A lone phenylalanine was the only aromatic residue in the site examined here, a stretch of helix and loop where aliphatic side chains lay among charged ones. The target was a response regulator from Balneolaceae, possibly one domain of a longer protein, and the binder was a 77-residue minibinder. All structures and binding outcomes described here were computed, and none was measured in an experiment.

Target sequence: MEIFIVEDDRVLQLMLKKMVERLGHHVSGTAINGSEATKEIITSTPDLLLMDIQLKDDIDGIQVVESVKKELDIPVIYITGNSDFKFQERANSFGYIDYLIKPISFETLTKSISKVNGIG

Starting binder: QRRRRRILRRIYFLYQLIFQFLEAAEERDEEEEEEEEEELDEVFDVFEEEYGHNDDPEVRAFIRFIRRVRRRLRARQ

Modelled complex:
Amino acid sequence: MEIFIVEDDRVLQLMLKKMVERLGHHVSGTAINGSEATKEIITSTPDLLLMDIQLKDDIDGIQVVESVKKELDIPVIYITGNSDFKFQERANSFGYIDYLIKPISFETLTKSISKVNGIG
Amino acid sequence: QRRRRRILRRIYFLYQLIFQFLEAAEERDEEEEEEEEEELDEVFDVFEEEYGHNDDPEVRAFIRFIRRVRRRLRARQ
Repeated sequence: MEIFIVEDDRVLQLMLKKMVERLGHHVSGTAINGSEATKEIITSTPDLLLMDIQLKDDIDGIQVVESVKKELDIPVIYITGNSDFKFQERANSFGYIDYLIKPISFETLTKSISKVNGIG
Repeated sequence: QRRRRRILRRIYFLYQLIFQFLEAAEERDEEEEEEEEEELDEVFDVFEEEYGHNDDPEVRAFIRFIRRVRRRLRARQ
């Protein structure tokens, strides 16, 4: 599976990349902010998004998914440090496979990614 | 305060990943072990680049920890 990772922290982004690769998947690209993410996701058309909500620019991860969903139907797993129900409600309006609160384990990520295969 | 919480959660996450990698190393062949050492080195490089000058005691403790891990891994090469 080709997976795109949006995470504003370079350390966590690299950690997620390594976790994805150990599961036997490929990282099609990464982004640290919402405007870059939107453009690169649409260009690369990945099979799955790993999406942080709170990013460094004025565009959060939910807005990225909203923009991407206008053109592509890509499953989304949110991985976020924010447990605020308002964010989860916003995210749910555009659909997601899973909504994971940091910190996450390798086992948790594995289970979430396996849901993509079970849904398709 | 919010920034510190993010850093501490990230450090906790890194501890878990490092221990998972080290625990599994005894079950891997030489090629897999070398690949994992390269992966850990890359993560450690980025962490020291991002947080190497941070004065938080937990960050400093973690930097000392990963430097010990790197020394042990490199000594096996």

Each step edited the best design so far, called the baseline, and was compared with it. Edits always refer to binder residues. The starting design could not be placed on the target with confidence.

Step 1 combined p.Arg10Tyr in the binder's first helix, p.Arg28Glu in a loop and p.Glu42Ala in the second helix, and was predicted to be damaging. Neither the variant nor the baseline had a reliable binding mode, so contacts could not explain the decline or assign it to one edit. The starting design was retained.

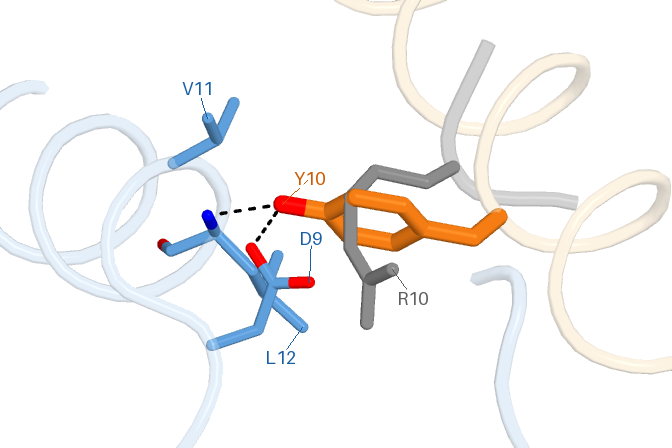
The p.Arg10Tyr edit near target Asp9, Val11 and Leu12, with the old side chain in gray, the new one in orange and target residues in blue. These views use one predicted model apiece and draw its polar contacts as dashes; only those that persist from model to model count as bonds in the text.

In step 2, p.Arg10Asp, p.Glu42Phe and p.Glu50Asp were together predicted to be damaging. They reversed a charge on the first helix and, on the second, replaced one acid with an aromatic ring and shortened another. The binder's placement remained uncertain, leaving the cause unresolved, and the edits were dropped.

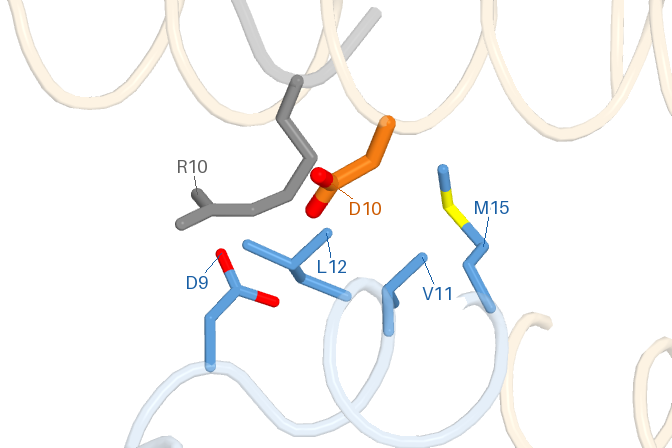
The p.Arg10Asp edit with target Asp9, Val11, Leu12 and Met15.

Step 3 introduced p.Arg6Lys, which was predicted to be tolerated, with essentially no change. The new lysine, early in the first helix, formed a salt bridge with target Asp8. Arginine carries the same charge and could plausibly pair with the same acid, although the baseline offered no dependable geometry for comparison. Binder Arg6 stayed.

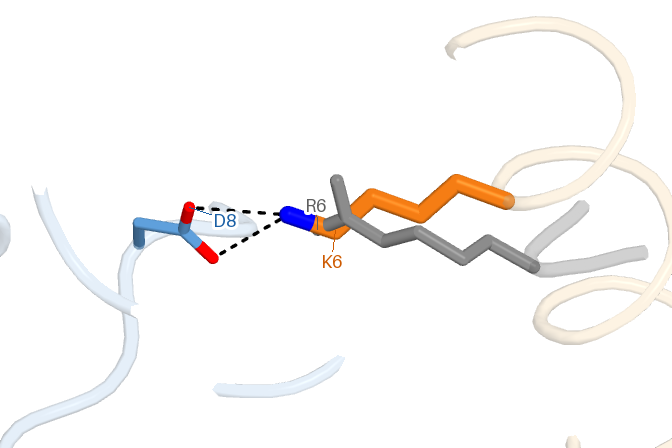
The p.Arg6Lys edit with target Asp8.

The p.Val46Leu edit of step 4 was predicted to be advantageous. Where the valine design had lacked a settled position, the leucine on the second helix rested against target Arg10, Val11 and Leu14. Leucine reaches further than valine and is better suited to a helix, and either property may have helped it cover this largely nonpolar patch. The variant became the baseline.

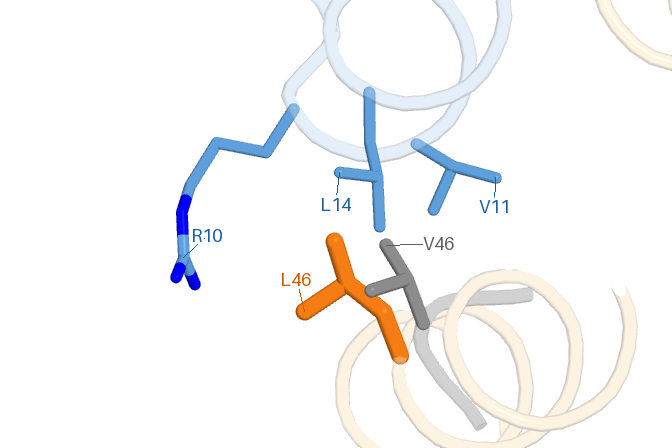
The p.Val46Leu edit with target Arg10, Val11 and Leu14.

For p.Glu34Ala in step 5, the prediction was a tolerated edit with no appreciable effect. Neither residue at this second-helix position made a consistent contact with the target, which probably explained why the charge was dispensable. The baseline was unchanged.

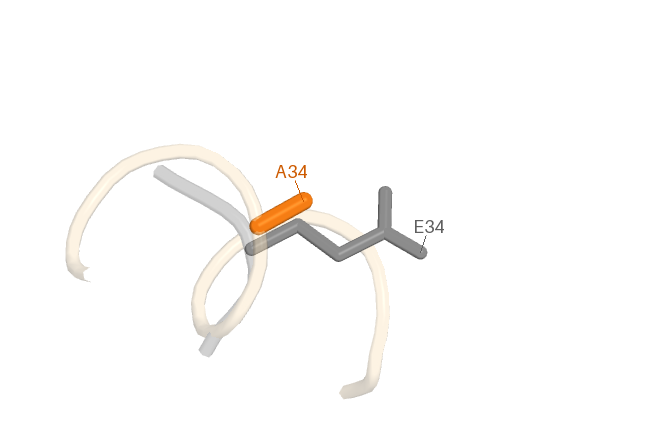
The p.Glu34Ala edit, with no target residue close enough to be drawn.

Step 6 brought together p.Tyr12Ser, p.Glu42Ser and p.Leu46Phe, a set predicted to be severely damaging. In the baseline, binder Tyr12 had lain against target Pro103, binder Glu42 had touched target Leu14 and formed a salt bridge with Lys18, and binder Leu46 had covered target Arg10, Val11 and Leu14. The variant could no longer be docked with confidence. The serines may have been too short to maintain these contacts, or the phenylalanine too bulky, but the effects could not be separated. All three edits were discarded.

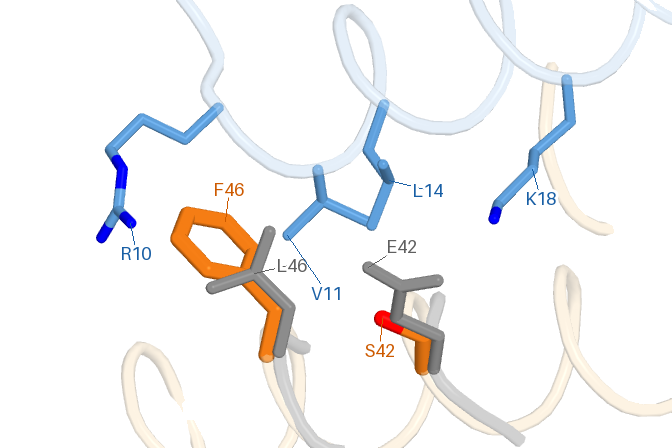
The p.Leu46Phe and p.Glu42Ser edits, with the variant laid onto the earlier design's pose beside target Arg10, Val11, Leu14 and Lys18.

Step 7 made the first-helix edit p.Leu14Ile, and this was predicted to be advantageous. The binder's leucine had contacted target Val11, Leu12 and Met15, whereas the isoleucine kept only Val11 and Leu12. Binder Ile18 took up contact with target Met15, and binder Glu49 gained a salt bridge to target Arg10. Because the two isomers are similarly hydrophobic, the benefit probably came from shape, with branching nearer the backbone letting the helices settle differently. The edit was carried forward.

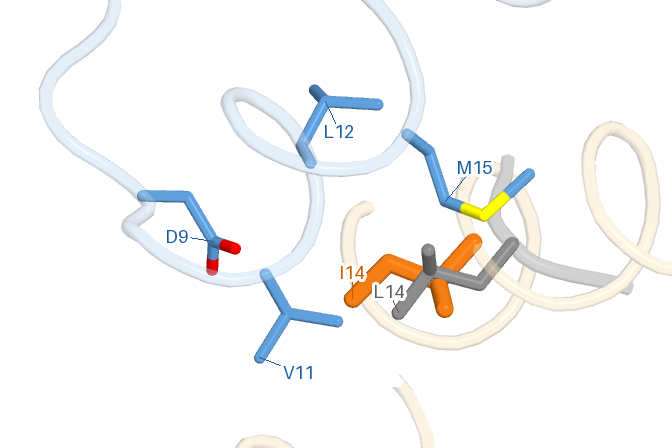
The p.Leu14Ile edit with target Asp9, Val11, Leu12 and Met15.

In step 8, the combination of p.Leu17Tyr, p.Phe19Leu and p.Val43Ile was predicted to be advantageous. On the first helix, Tyr17 preserved the leucine's contacts with target Met15 and Met19 and extended to target Phe106, while position 19 had no lasting target contact in either form. On the second helix, Ile43 stayed against target Leu14 and Met15 but lost the valine's contact with Lys18.

Target Met15 also changed partners, gaining binder Phe13 and Ile14 and losing Ile18 and Phe21, and binder Gln16 left target Pro103. An aromatic ring suits a surface of methionines and phenylalanine, making the tyrosine a plausible contributor, but no variant isolated it. All three edits entered the baseline.

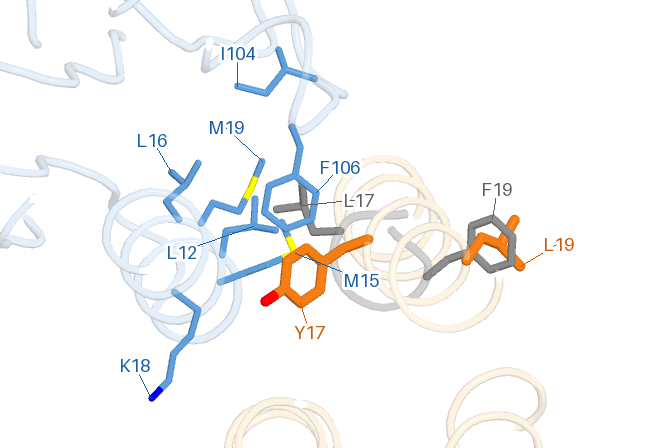
The p.Leu17Tyr and p.Phe19Leu edits with target Leu12, Met15, Leu16, Lys18, Met19, Ile104 and Phe106.

A strongly damaging outcome was predicted for step 9, p.Ile14Glu. The glutamate still lay against target Val11 and Leu12, but it lost Met15 and brought a negative charge close to target Asp9. Nearby, binder Arg10 lost target Leu12, and binder Phe13 exchanged target Met15 and Ile104 for Gly81. Charge repulsion and the cost of stripping water from a carboxylate on a hydrophobic patch were the likely causes. Binder Ile14 was kept.

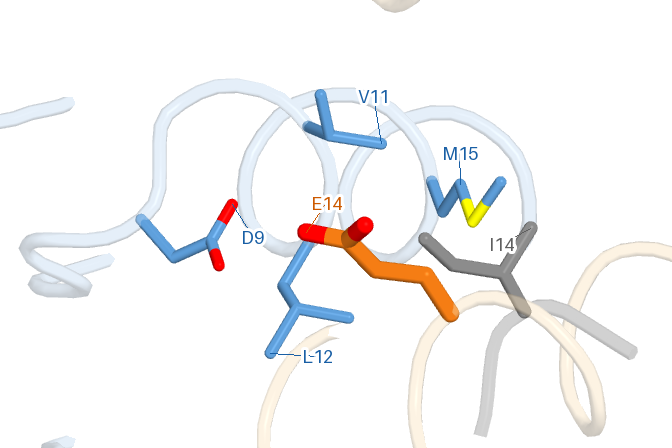
The p.Ile14Glu edit with target Asp9, Val11, Leu12 and Met15.

Step 10 consisted of p.Glu42Trp, which was predicted to be highly damaging. The glutamate had touched target Leu14 and paired with Lys18, and with tryptophan in its place no credible binding mode remained. Alanine, phenylalanine and serine had also appeared here in variants that fared worse, though always alongside other edits. Loss of the salt bridge would fit all four cases, and the bulk of the indole ring may have added to the penalty. The baseline stood.

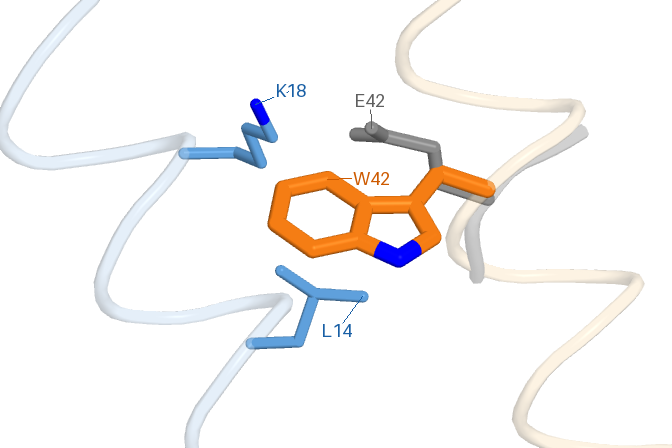
The p.Glu42Trp edit with target Leu14 and Lys18.

In step 11, p.Glu36Ile on the second helix was predicted to be advantageous. The glutamate had both leaned on target Arg22 and formed a salt bridge with it, and the isoleucine retained only the packing. The aliphatic stem of an arginine can accept a nonpolar partner, and an exposed ion pair may contribute little.

On the first helix, Phe13 traded target Met15 and Ile104 for Gly81, Ile14 lost target Met15, Gln16 regained target Pro103, and Tyr17 reached target Leu12. Much the same shifts had accompanied step 9, so the contacts did not fully explain the gain. The variant became the new baseline.

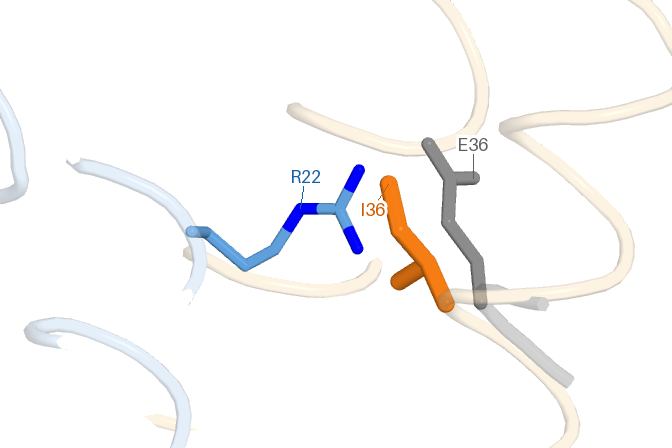
The p.Glu36Ile edit with target Arg22.

Step 12, p.Arg10Ile, was predicted to be very damaging. The binder's arginine had formed a salt bridge with target Asp8 while lying along Asp9 and Leu12. Isoleucine kept the latter contacts and added target Val11, but could not pair with the acid. Binder Ile14 moved from target Leu12 to Met15, and binder Phe13 and Gln16 lost target Gly81 and Pro103, respectively. This acidic loop appeared to need a positive partner, a reading consistent with the tyrosine and aspartate variants of steps 1 and 2. The edit was rejected.

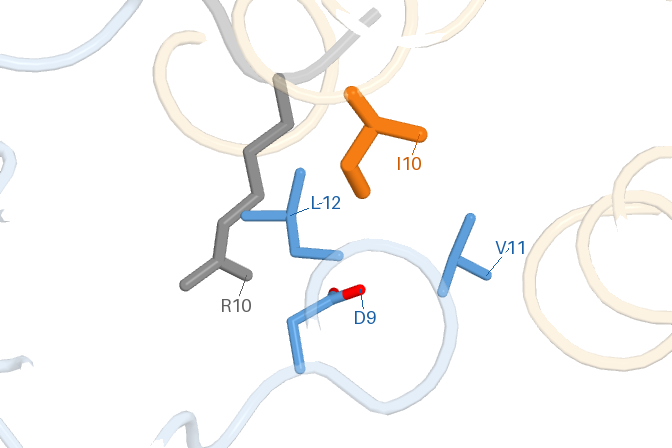
The p.Arg10Ile edit, with the old binder laid onto the new pose beside target Asp9, Val11 and Leu12.

The p.Ala24Val edit in step 13 was predicted to be tolerated, leaving the design about level with the baseline. Alanine, late in the first helix, had only grazed target Phe106, whereas valine made firmer contact, and binder Glu32 gained a salt bridge to target Arg22. These additions may have been too peripheral to matter, and the edit was not adopted.

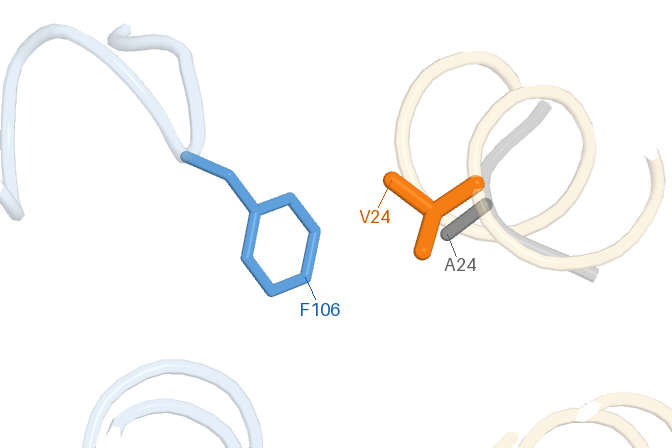
The p.Ala24Val edit with target Phe106.

Step 14 joined p.Tyr17Phe, p.Gln20Trp and p.Tyr51Phe, and the set was predicted to be heavily damaging. Binder Tyr17 had hydrogen-bonded to the backbone of target Ile104 while contacting Leu12, Met15, Met19, Pro103 and Ile104. Phenylalanine lost that bond and lay against target Met15, Lys18 and Met19. Binder Gln20 had touched target Ser105 and Phe106 and bonded to the Phe106 backbone, whereas tryptophan merely rested on target Arg22 and Phe106. On the second helix, Tyr51 had bonded to target Asp9 and touched Val11, but phenylalanine made no persistent contact.

Binder Arg10 also lost its salt bridge to target Asp8. Each edit removed a hydrogen bond, suggesting that these directional interactions held the binder in register, although their individual weights remained unknown. None of the edits was kept.

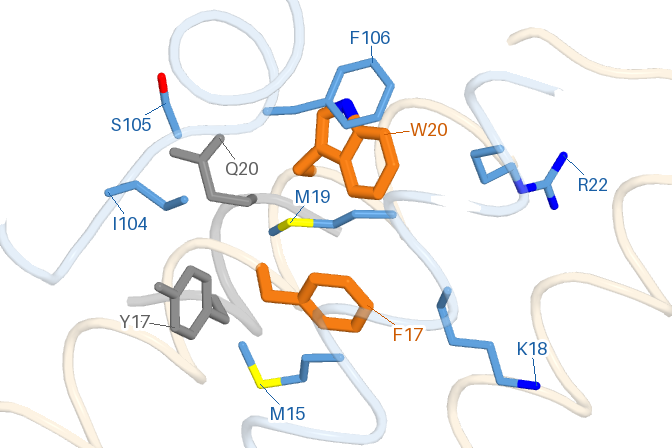
The p.Tyr17Phe and p.Gln20Trp edits with target Met15, Lys18, Met19, Arg22, Ile104, Ser105 and Phe106.

In step 15, p.Arg9Asn, p.Ile36Val and p.Glu50Ile were jointly predicted to be damaging. Binder position 9 lost a marginal contact with target Gln54, and the shorter Val36 only brushed target Arg22. Binder Ile50 still touched target Arg10 but, unlike the glutamate, missed Val11. Gains elsewhere, including a bond from binder Gln20 to the target Ile104 backbone and a salt bridge from binder Glu49 to target Arg10, did not compensate. Thinner packing along the second helix was a possible cause, but no single edit could be blamed, and the baseline was retained.

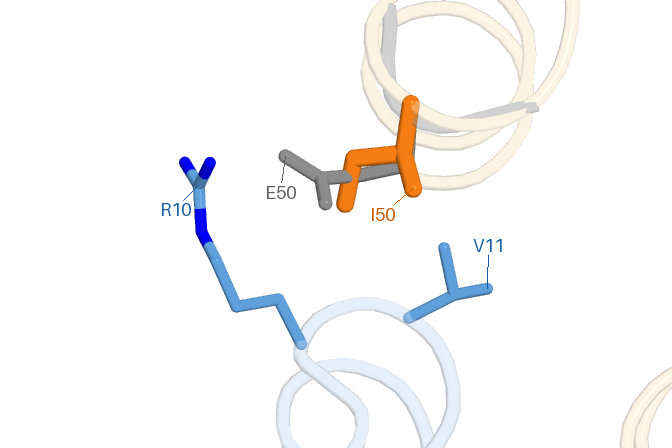
The p.Glu50Ile edit with target Arg10 and Val11.

Step 16 tested p.Glu32Ala, predicted to be tolerated with no net change. Glutamate and alanine at this second-helix position both had only glancing contact with target Arg22, so there was apparently little to lose. The edit was not carried forward.

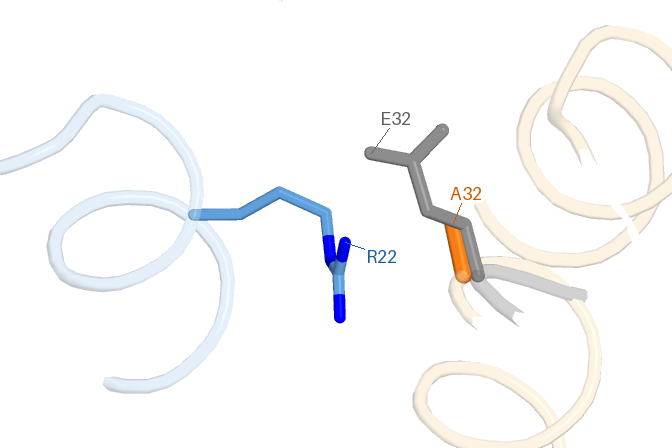
The p.Glu32Ala edit with target Arg22.

The best design overall was the baseline established in step 11, carrying p.Leu14Ile, p.Leu17Tyr, p.Phe19Leu, p.Glu36Ile, p.Val43Ile and p.Val46Leu. It was predicted to be far better than the starting design, and its interface was modelled with confidence.

Final binder: QRRRRRILRRIYFIYQYILQFLEAAEERDEEEEEEIEEELDEIFDLFEEEYGHNDDPEVRAFIRFIRRVRRRLRARQ

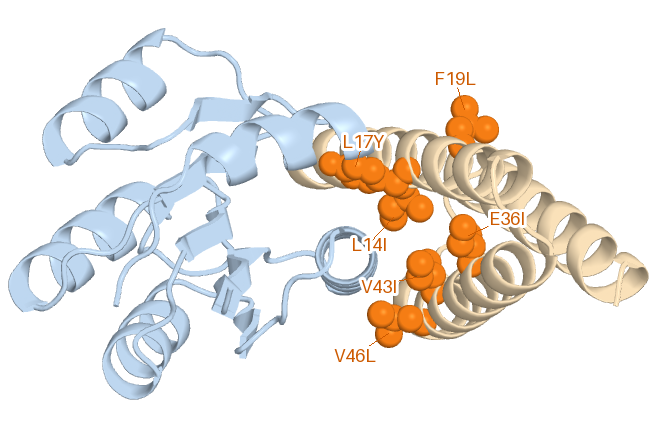
The whole final complex, with the target in pale blue, the binder in pale orange and side chains that differ from the start as orange spheres.

The predictions favored a hydrophobic center covering target Val11, Leu12, Leu14, Met15 and Met19. Aliphatic side chains served at binder positions 14, 43 and 46, with isoleucine preferred at 14 and leucine at 46, and aromatic rings occupied 13, 17, 21 and 47. Around this center, the favored design placed binder Arg6 and Arg10 against target Asp8, Glu42 against target Lys18, and Glu39 and the nonpolar Ile36 against target Arg22. Binder Tyr17, Gln20 and Tyr51, supported only as a group, supplied hydrogen bonds to the target's Ile104 and Phe106 backbone and to Asp9.

Binder positions 24, 32 and 34 were indifferent to the edits tried. The predictions argued against putting an acid at binder position 14 beside target Asp9, trading the charges at binder positions 10 and 42 for hydrophobic groups, and removing the hydrogen-bonding groups at 17, 20 and 51 together.